User: I'd like to understand what makes a minibinder better against heat shock protein HslJ from Rhizobiaceae. The sequence I have may be one domain of it.
Target: MKFFTAACAGVFLASAVSAADVPSALQGRWLAESIDGGGVIDRLQTTLEVSAEGGFFGNGGCNRYRGQLKFADKGVAFGPAAATRMACPPATMDQEMKFFRALGEVADFAYDAATRKLTLSDKAGKPLVVLARMDEPAQITITVPGAQSVERNQVAYRCGEETVIADYINAGAVSLVTLTRGDTFTVAANVLAASGAKYAGDALVWWVKGDDATLFDLTKGENDPGLTCAPDA
Starting binder, 81 residues: NFELDGYNVYVMEDMDGKYLLEFVNIQDDSDEYVIEQKEFDYVESTDDTVTIEFKSKQSGKRYRVDVIYKATSTTYKLTQL

Predicted starting complex, target first:
Amino acid sequence: MKFFTAACAGVFLASAVSAADVPSALQGRWLAESIDGGGVIDRLQTTLEVSAEGGFFGNGGCNRYRGQLKFADKGVAFGPAAATRMACPPATMDQEMKFFRALGEVADFAYDAATRKLTLSDKAGKPLVVLARMDEPAQITITVPGAQSVERNQVAYRCGEETVIADYINAGAVSLVTLTRGDTFTVAANVLAASGAKYAGDALVWWVKGDDATLFDLTKGENDPGLTCAPDA
Amino acid sequence: NFELDGYNVYVMEDMDGKYLLEFVNIQDDSDEYVIEQKEFDYVESTDDTVTIEFKSKQSGKRYRVDVIYKATSTTYKLTQL
Repeated sequence: MKFFTAACAGVFLASAVSAADVPSALQGRWLAESIDGGGVIDRLQTTLEVSAEGGFFGNGGCNRYRGQLKFADKGVAFGPAAATRMACPPATMDQEMKFFRALGEVADFAYDAATRKLTLSDKAGKPLVVLARMDEPAQITITVPGAQSVERNQVAYRCGEETVIADYINAGAVSLVTLTRGDTFTVAANVLAASGAKYAGDALVWWVKGDDATLFDLTKGENDPGLTCAPDA
Repeated sequence: NFELDGYNVYVMEDMDGKYLLEFVNIQDDSDEYVIEQKEFDYVESTDDTVTIEFKSKQSGKRYRVDVIYKATSTTYKLTQL
């Protein structure tokens, strides 16, 4: 997805402010709770991180994005941004598009210590995005001896009312999938199967046949049929 | 995205249609940098694909990333040159 309308309000704003001028109340990792007065989709994270250096970045719901803040007199603006170009289900893309549009209209911010929430507002003071502070994520790195290339295939699935983002990772003999389900993250390894591609991790089985997948929750017992998941074109 | 030399690497496109690679250290996301299209050794794109050749700032080694954009998925293939 491209930021055709990501030009922030005041593209002709005054020069960027130095790192020492970025308010501490704006800095950190933030999770959107409201966009343009509306709610956000359960288990679909739209995030914003603001660095002390004045950079902003995060995930709009589907795509990672980045840019530089611009400050003028008594306001703030999000400058032009770049983004990845992943395709996701329509509801996911809609939330992301609303978020990017809202960012382009931001002119001011306020942090409420009592609620611990950040509000980004337009020039008229209308709230555009309300966010809560996030914890820092943990990281894991795996080095595959002897592999000369890594292939990743990222697919968003609809599983009933739930969106599952699957990230298929192949390097030499190693085959993994990560499953993102709202605020739940699971790593599953490819295992033997009579047909399709079967991945197991934690209490989950992710079984891909053709374009579709089935998500089994092993805590529901052997007779549970699982959730049917399809890529949403 | 793909991983290289301890960084998550994102293939991004700006408003002018130019590509960039954002590198974010897996263990310290405040350690991040960008390689812009003018710094690539090679770039070629179609409606559905992007191929970028670049030099890693960490190792000095050259790499090629092939990106394929499909209707419901995106594939990244990283090859050391």
How does this starting design sit on the target?

Expert: Its second strand lies along the target's Arg64 to Arg66 and the loop from Pro80 to Ala87. There the binder's Tyr10 packs on Arg64 and Thr84, Met12 reaches across both stretches, and Glu13 pairs backbone to backbone with Ala83. Two acids on neighbouring strands face the target's arginines: Glu22 forms salt bridges with Arg64 and Arg66, and Glu32 forms one with Arg66. Val34 packs on Arg66 too, while Met15 rests on Pro80. Farther away, the binder's strand 8 pairs with the target's backbone around Val150 to Gln154. Everything here, from the structures to the verdicts on binding, comes from computation and not from experiment.

User: Start with E22I, on strand 3. Is that variant predicted to bind the target more strongly?

Expert: No, it is predicted to bind more weakly. Glu22 holds both Arg64 and Arg66 of the target through salt bridges, whereas Ile22 only packs on Arg66. Binder residues Glu13 and Tyr19 pick up contacts with the target's Arg85, but the design still ranks lower. The likely reason is that a greasy side chain cannot answer the arginines' positive charge. The starting design remains the best design so far.

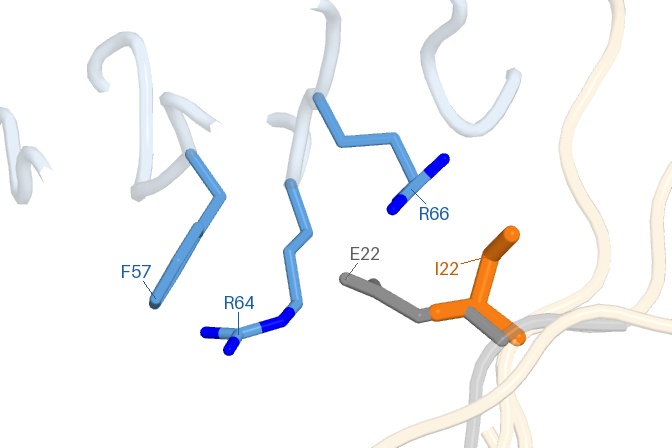
Close-up of E22I, with the old side chain in gray, the new one in orange and the target's Phe57, Arg64 and Arg66 in blue. In every panel, a dashed line is a polar contact in that particular model; some don't hold up in repeat predictions, and the text doesn't count them.

User: What about E22R at the same position? Does it give the target a stronger partner than the best design so far?

Expert: No, a much weaker one, by prediction. The change swaps an acid for a base opposite the target's Arg64 and Arg66. The model does not settle on a placement that can be trusted, so the new contacts can't be read. Repulsion between like charges is a plausible cause. The change is dropped.

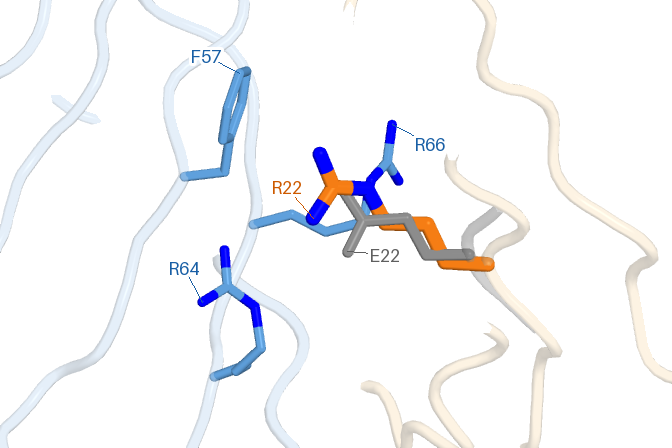
Close-up of E22R near the target's Phe57, Arg64 and Arg66.

User: Now M15A, in the loop after strand 2. Is it expected to increase the affinity of the binder for the target?

Expert: Yes, an increase is expected. Met15 packs on the target's Pro80, while Ala15 makes only light contact with Pro80 and Ala81. In exchange, the binder's Asp14 and Leu20 now pack on the target's Ala82. Perhaps the smaller side chain lets these neighbours settle closer. M15A is carried forward as the best design so far.

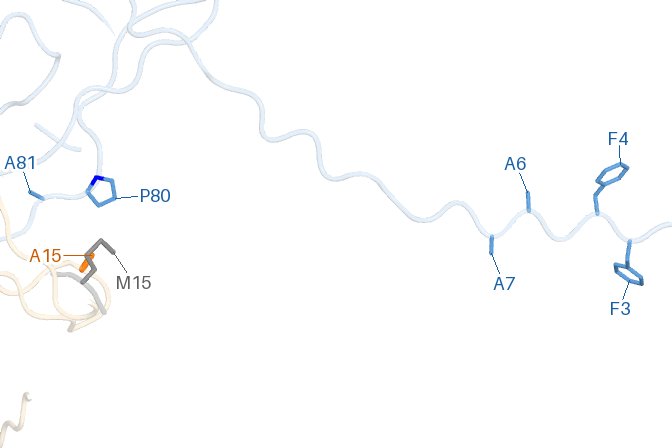
Close-up of M15A near the target's Pro80 and Ala81, with Phe3, Phe4, Ala6 and Ala7 also drawn.

User: Take Y10R, on strand 2. Is it better, worse, or the same as the best design so far for binding the target?

Expert: Worse, according to the prediction. Tyr10 packs on the target's Arg64 and Thr84, and Arg10 still touches both. What goes is the aromatic ring, which can lie well against an arginine, and that loss is the probable cost. The new positive charge close to Arg64 may add to it. The M15A design stays in place.

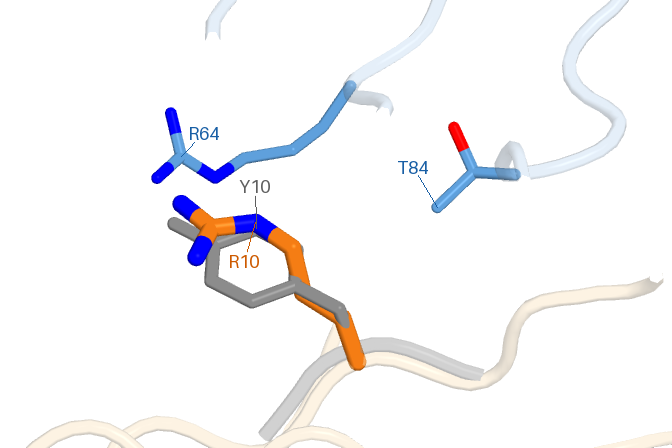
Close-up of Y10R beside the target's Arg64 and Thr84.

User: Is the D28Q variant, changed in the loop between strands 3 and 4, predicted to bind more strongly?

Expert: No, it appears comparable in the prediction. Asp28 only grazes the target's Gln139, and Gln28 has no lasting contact with the target at all. With so little at stake, a neutral result is unsurprising. The change is not kept.

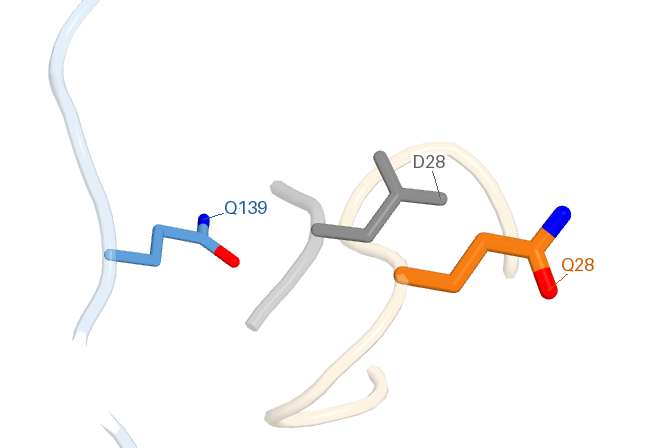
Close-up of D28Q near the target's Gln139.

User: Could you check E22R again, now that the best design so far carries M15A? Does it make a stronger partner this time?

Expert: No, again a far weaker one is predicted. Glu22 still has its salt bridges to the target's Arg64 and Arg66 in this background, and Arg22 again leaves the model without a reliable placement. The same clash of positive charges would explain it, and the smaller residue at position 15 does not rescue it. Glu22 stays.

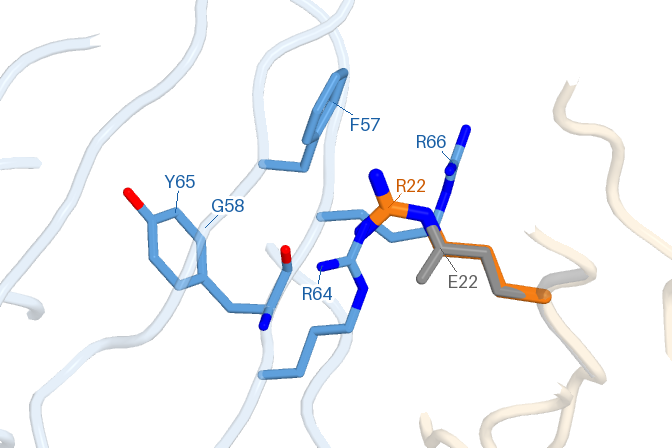
Close-up of E22R laid onto the earlier design's pose, near the target's Phe57, Gly58, Arg64, Tyr65 and Arg66.

User: Is Q27E, in that same loop between strands 3 and 4, expected to increase affinity for the target?

Expert: No; no real change is expected. Gln27 lightly touches the target's Gln139 and Thr141. In the variant, the backbone of Glu27 hydrogen-bonds to Gln139. Since the new side chain does not make that bond, it says little in favour of an acid here. The change is left out.

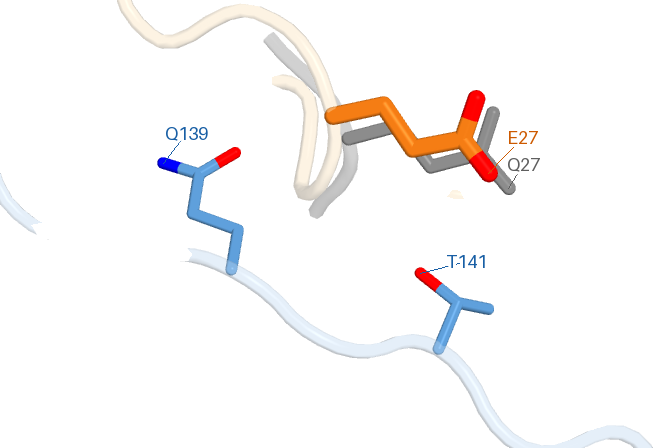
Close-up of Q27E near the target's Gln139 and Thr141.

User: And V34T, on strand 4: better, worse, or the same?

Expert: About the same, by prediction. Val34 packs on the target's Arg66, and so does Thr34. The two side chains are similar in size, which probably lets one stand in for the other. Val34 is retained.

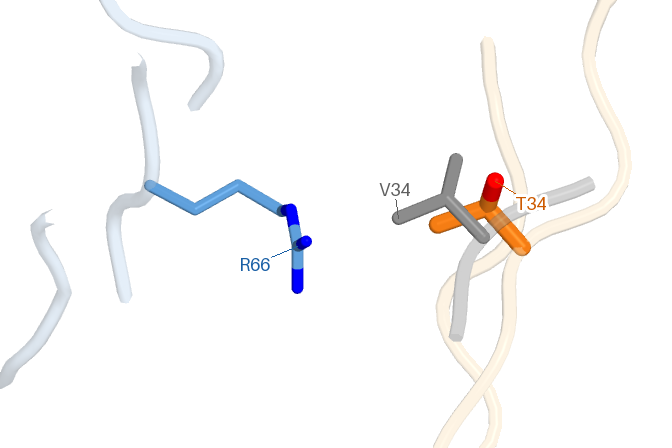
Close-up of V34T against the target's Arg66.

User: Is F2Y, on strand 1, predicted to bind the target more strongly?

Expert: No, the two look comparable in the prediction. Neither Phe2 nor Tyr2 keeps a steady contact with the target, so the added hydroxyl has nothing evident to act on. The best design so far is unchanged.

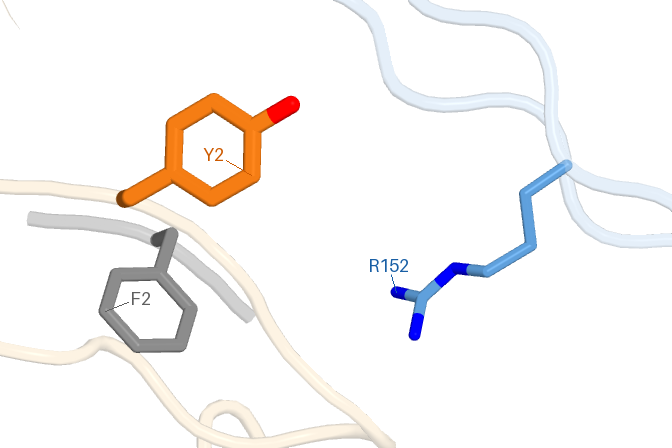
Close-up of F2Y, with the target's Arg152 drawn.

User: Back at position 10, does Y10Q give the target a stronger partner than the best design so far?

Expert: No, a far weaker one is predicted. Gln10 still packs on the target's Arg64 and Thr84, just as Tyr10 does, so the list of contacts does not show the damage. Gln10 is neutral, so charge repulsion cannot be the whole story at this position. What Arg10 and Gln10 share is the missing aromatic ring, the likelier cause. Tyr10 stays.

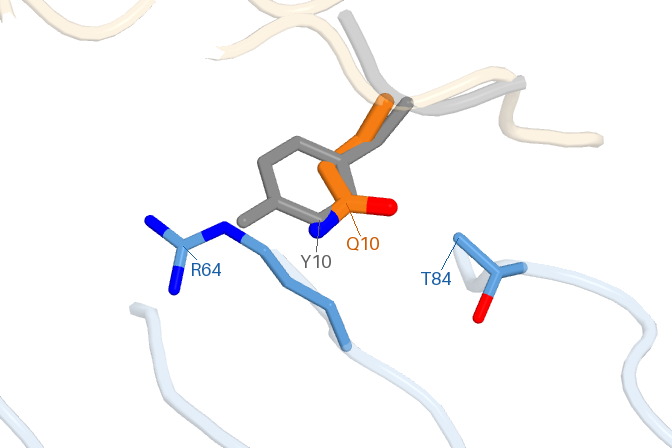
Close-up of Y10Q beside the target's Arg64 and Thr84.

User: Next is E32Q, on strand 4. Is an increase in affinity expected?

Expert: Yes, an increase is expected. Glu32 forms a salt bridge with the target's Arg66. Gln32 replaces it with a hydrogen bond to Arg66 and also packs on the target's Phe57. A neutral side chain may suit the spot beside that aromatic ring better, while Glu22 still supplies negative charge to the arginines. E32Q joins M15A in the best design so far.

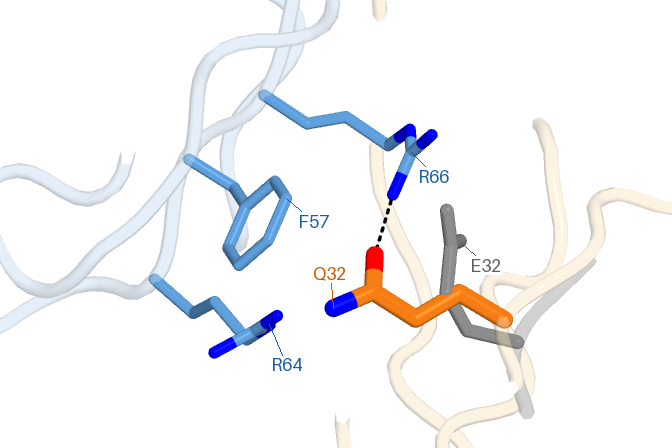
Close-up of E32Q near the target's Phe57, Arg64 and Arg66.

User: How does K57P, in a loop, compare: better, worse, or the same?

Expert: About the same, by prediction. Neither Lys57 nor Pro57 has a steady contact with the target, which fits a flat result. The change is not adopted.

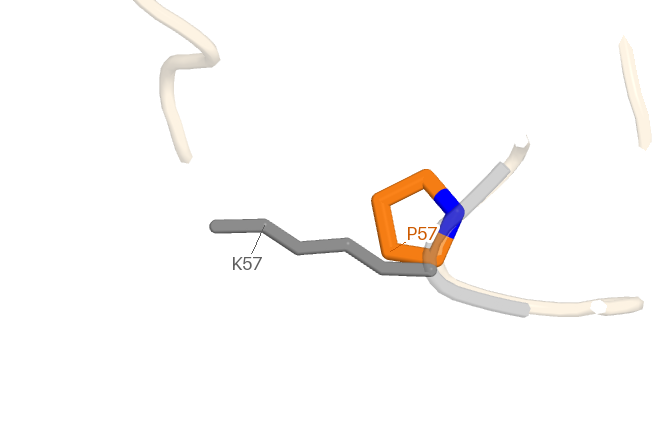
Close-up of K57P, where no target residue is close enough to be drawn.

User: Is the L20M variant, changed on strand 3, predicted to bind more strongly?

Expert: No, it is predicted to be comparable. Leu20 packs on the target's Ala82, and Met20 does the same. Both side chains are hydrophobic and of similar size, so either seems able to cover that small residue. Leu20 is kept.

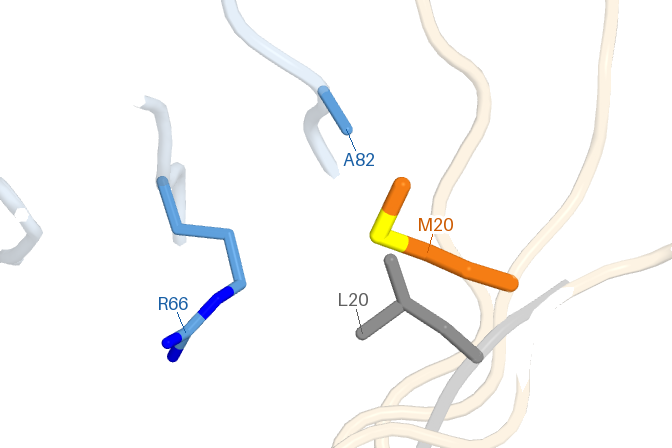
Close-up of L20M near the target's Arg66 and Ala82.

User: What about E13L, on strand 2? Would it be a stronger partner than the best design so far?

Expert: Yes, a stronger one is predicted. The backbone pairing between binder residue 13 and the target's Ala83 survives the change. Leu13 adds packing on the target's Arg85, and the binder's Tyr19 gains a hydrogen bond to that same arginine. The inference is that a hydrophobic side chain can rest along the carbon chain of Arg85. The best design so far now carries M15A, E32Q and E13L.

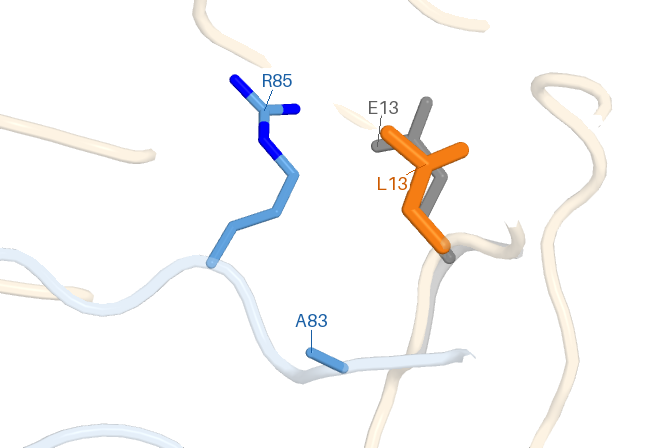
Close-up of E13L near the target's Ala83 and Arg85.

User: Does V34Y, returning to strand 4, raise the expected affinity?

Expert: No; a decrease is expected. Tyr34 still packs on the target's Arg66, as Val34 does. Around it, though, the binder's Glu22 no longer packs on Arg64 and Gln32 loses its hydrogen bond to Arg66. Thr72 gains packing on the target's Asp232, without making up the difference. The larger side chain probably disturbs its neighbours. Val34 remains.

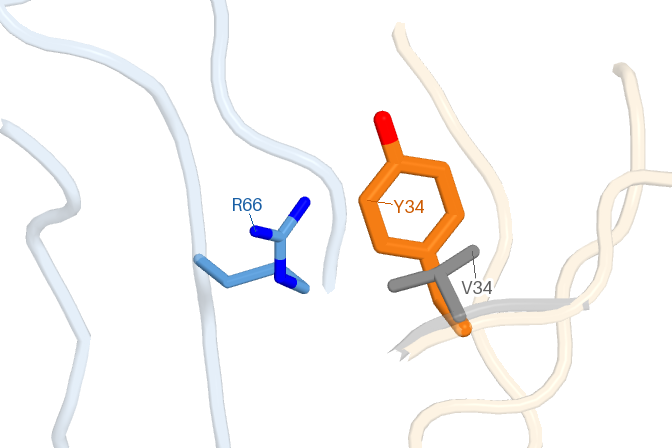
Close-up of V34Y at the target's Arg66, with the old binder laid onto the new pose.

User: And K70E, in a loop: better, worse, or the same?

Expert: About the same, by prediction. Lys70 and Glu70 each make only faint contact with the target's Ala87, a small uncharged residue that gives either charge little to work with. The change is set aside.

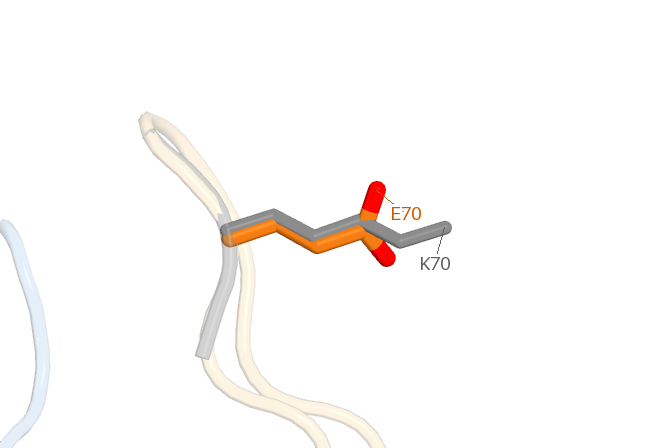
Close-up of K70E, where no target residue is close enough to be drawn.

User: Is E22M predicted to bind the target more strongly?

Expert: No, it is predicted to bind far more weakly. Glu22 packs on the target's Arg64 and Arg66 and forms salt bridges with both; Met22 keeps only packing on Arg66. Gln32 also loses its hydrogen bond to Arg66. New contacts from the binder's Glu3 to Arg152 and Thr72 to Asp232 do not compensate. As with Ile22, the missing negative charge is the likely reason.

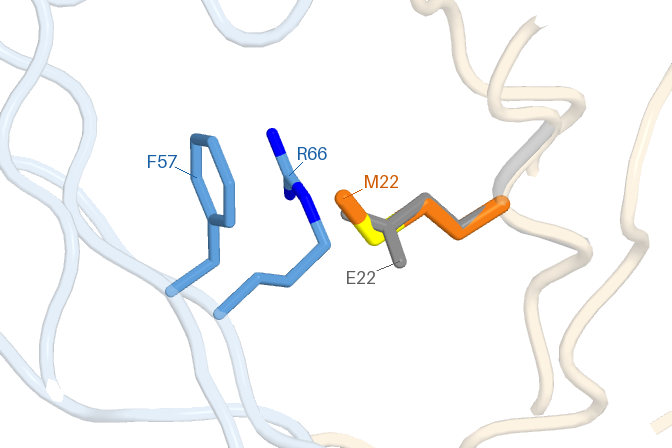
Close-up of E22M near the target's Phe57 and Arg66, with the old binder laid onto the new pose.

User: So which design comes out on top?

Expert: The one combining M15A, E32Q and E13L. It is predicted to be far better than the starting design, and its modelled interface is confident.
Final binder: NFELDGYNVYVMLDADGKYLLEFVNIQDDSDQYVIEQKEFDYVESTDDTVTIEFKSKQSGKRYRVDVIYKATSTTYKLTQL

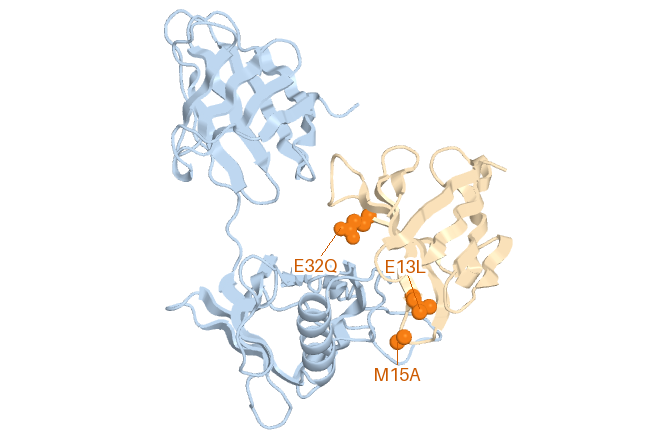
The whole final complex, with the target in pale blue, the binder in pale orange and the side chains that differ from the start as orange spheres.

User: What does this target want from a binder, then?

Expert: The predictions favor matching the target's arginines one by one. Opposite Arg64 and Arg66, binder position 22 needs an acid: Glu outranks Ile, Met and Arg there. More acid is not always better, since at position 32 the neutral Gln, touching both Arg66 and Phe57, is preferred to Glu.

Position 10 favors Tyr over Arg and Gln. An aromatic ring is the likely requirement, though no other aromatic residue is tried. Position 34 suits a compact side chain, Val or Thr, and Tyr is too much.

Along the target's loop, position 13 favors Leu, which adds packing on Arg85 while the backbone holds Ala83. Position 15 favors a small Ala over Met, and position 20 accepts Leu or Met against Ala82. Met12 touches much of this surface, but it is never varied, so its importance is only suggested.

What to avoid is a positive charge facing Arg64 and Arg66, the loss of Glu22 or Tyr10, and bulk at position 34. The changes tried at positions 2, 27, 28, 57 and 70, where contact is slight or absent, make little predicted difference. Keeping a contact is no guarantee either: Gln10 touches the same residues as Tyr10 and still ranks far lower.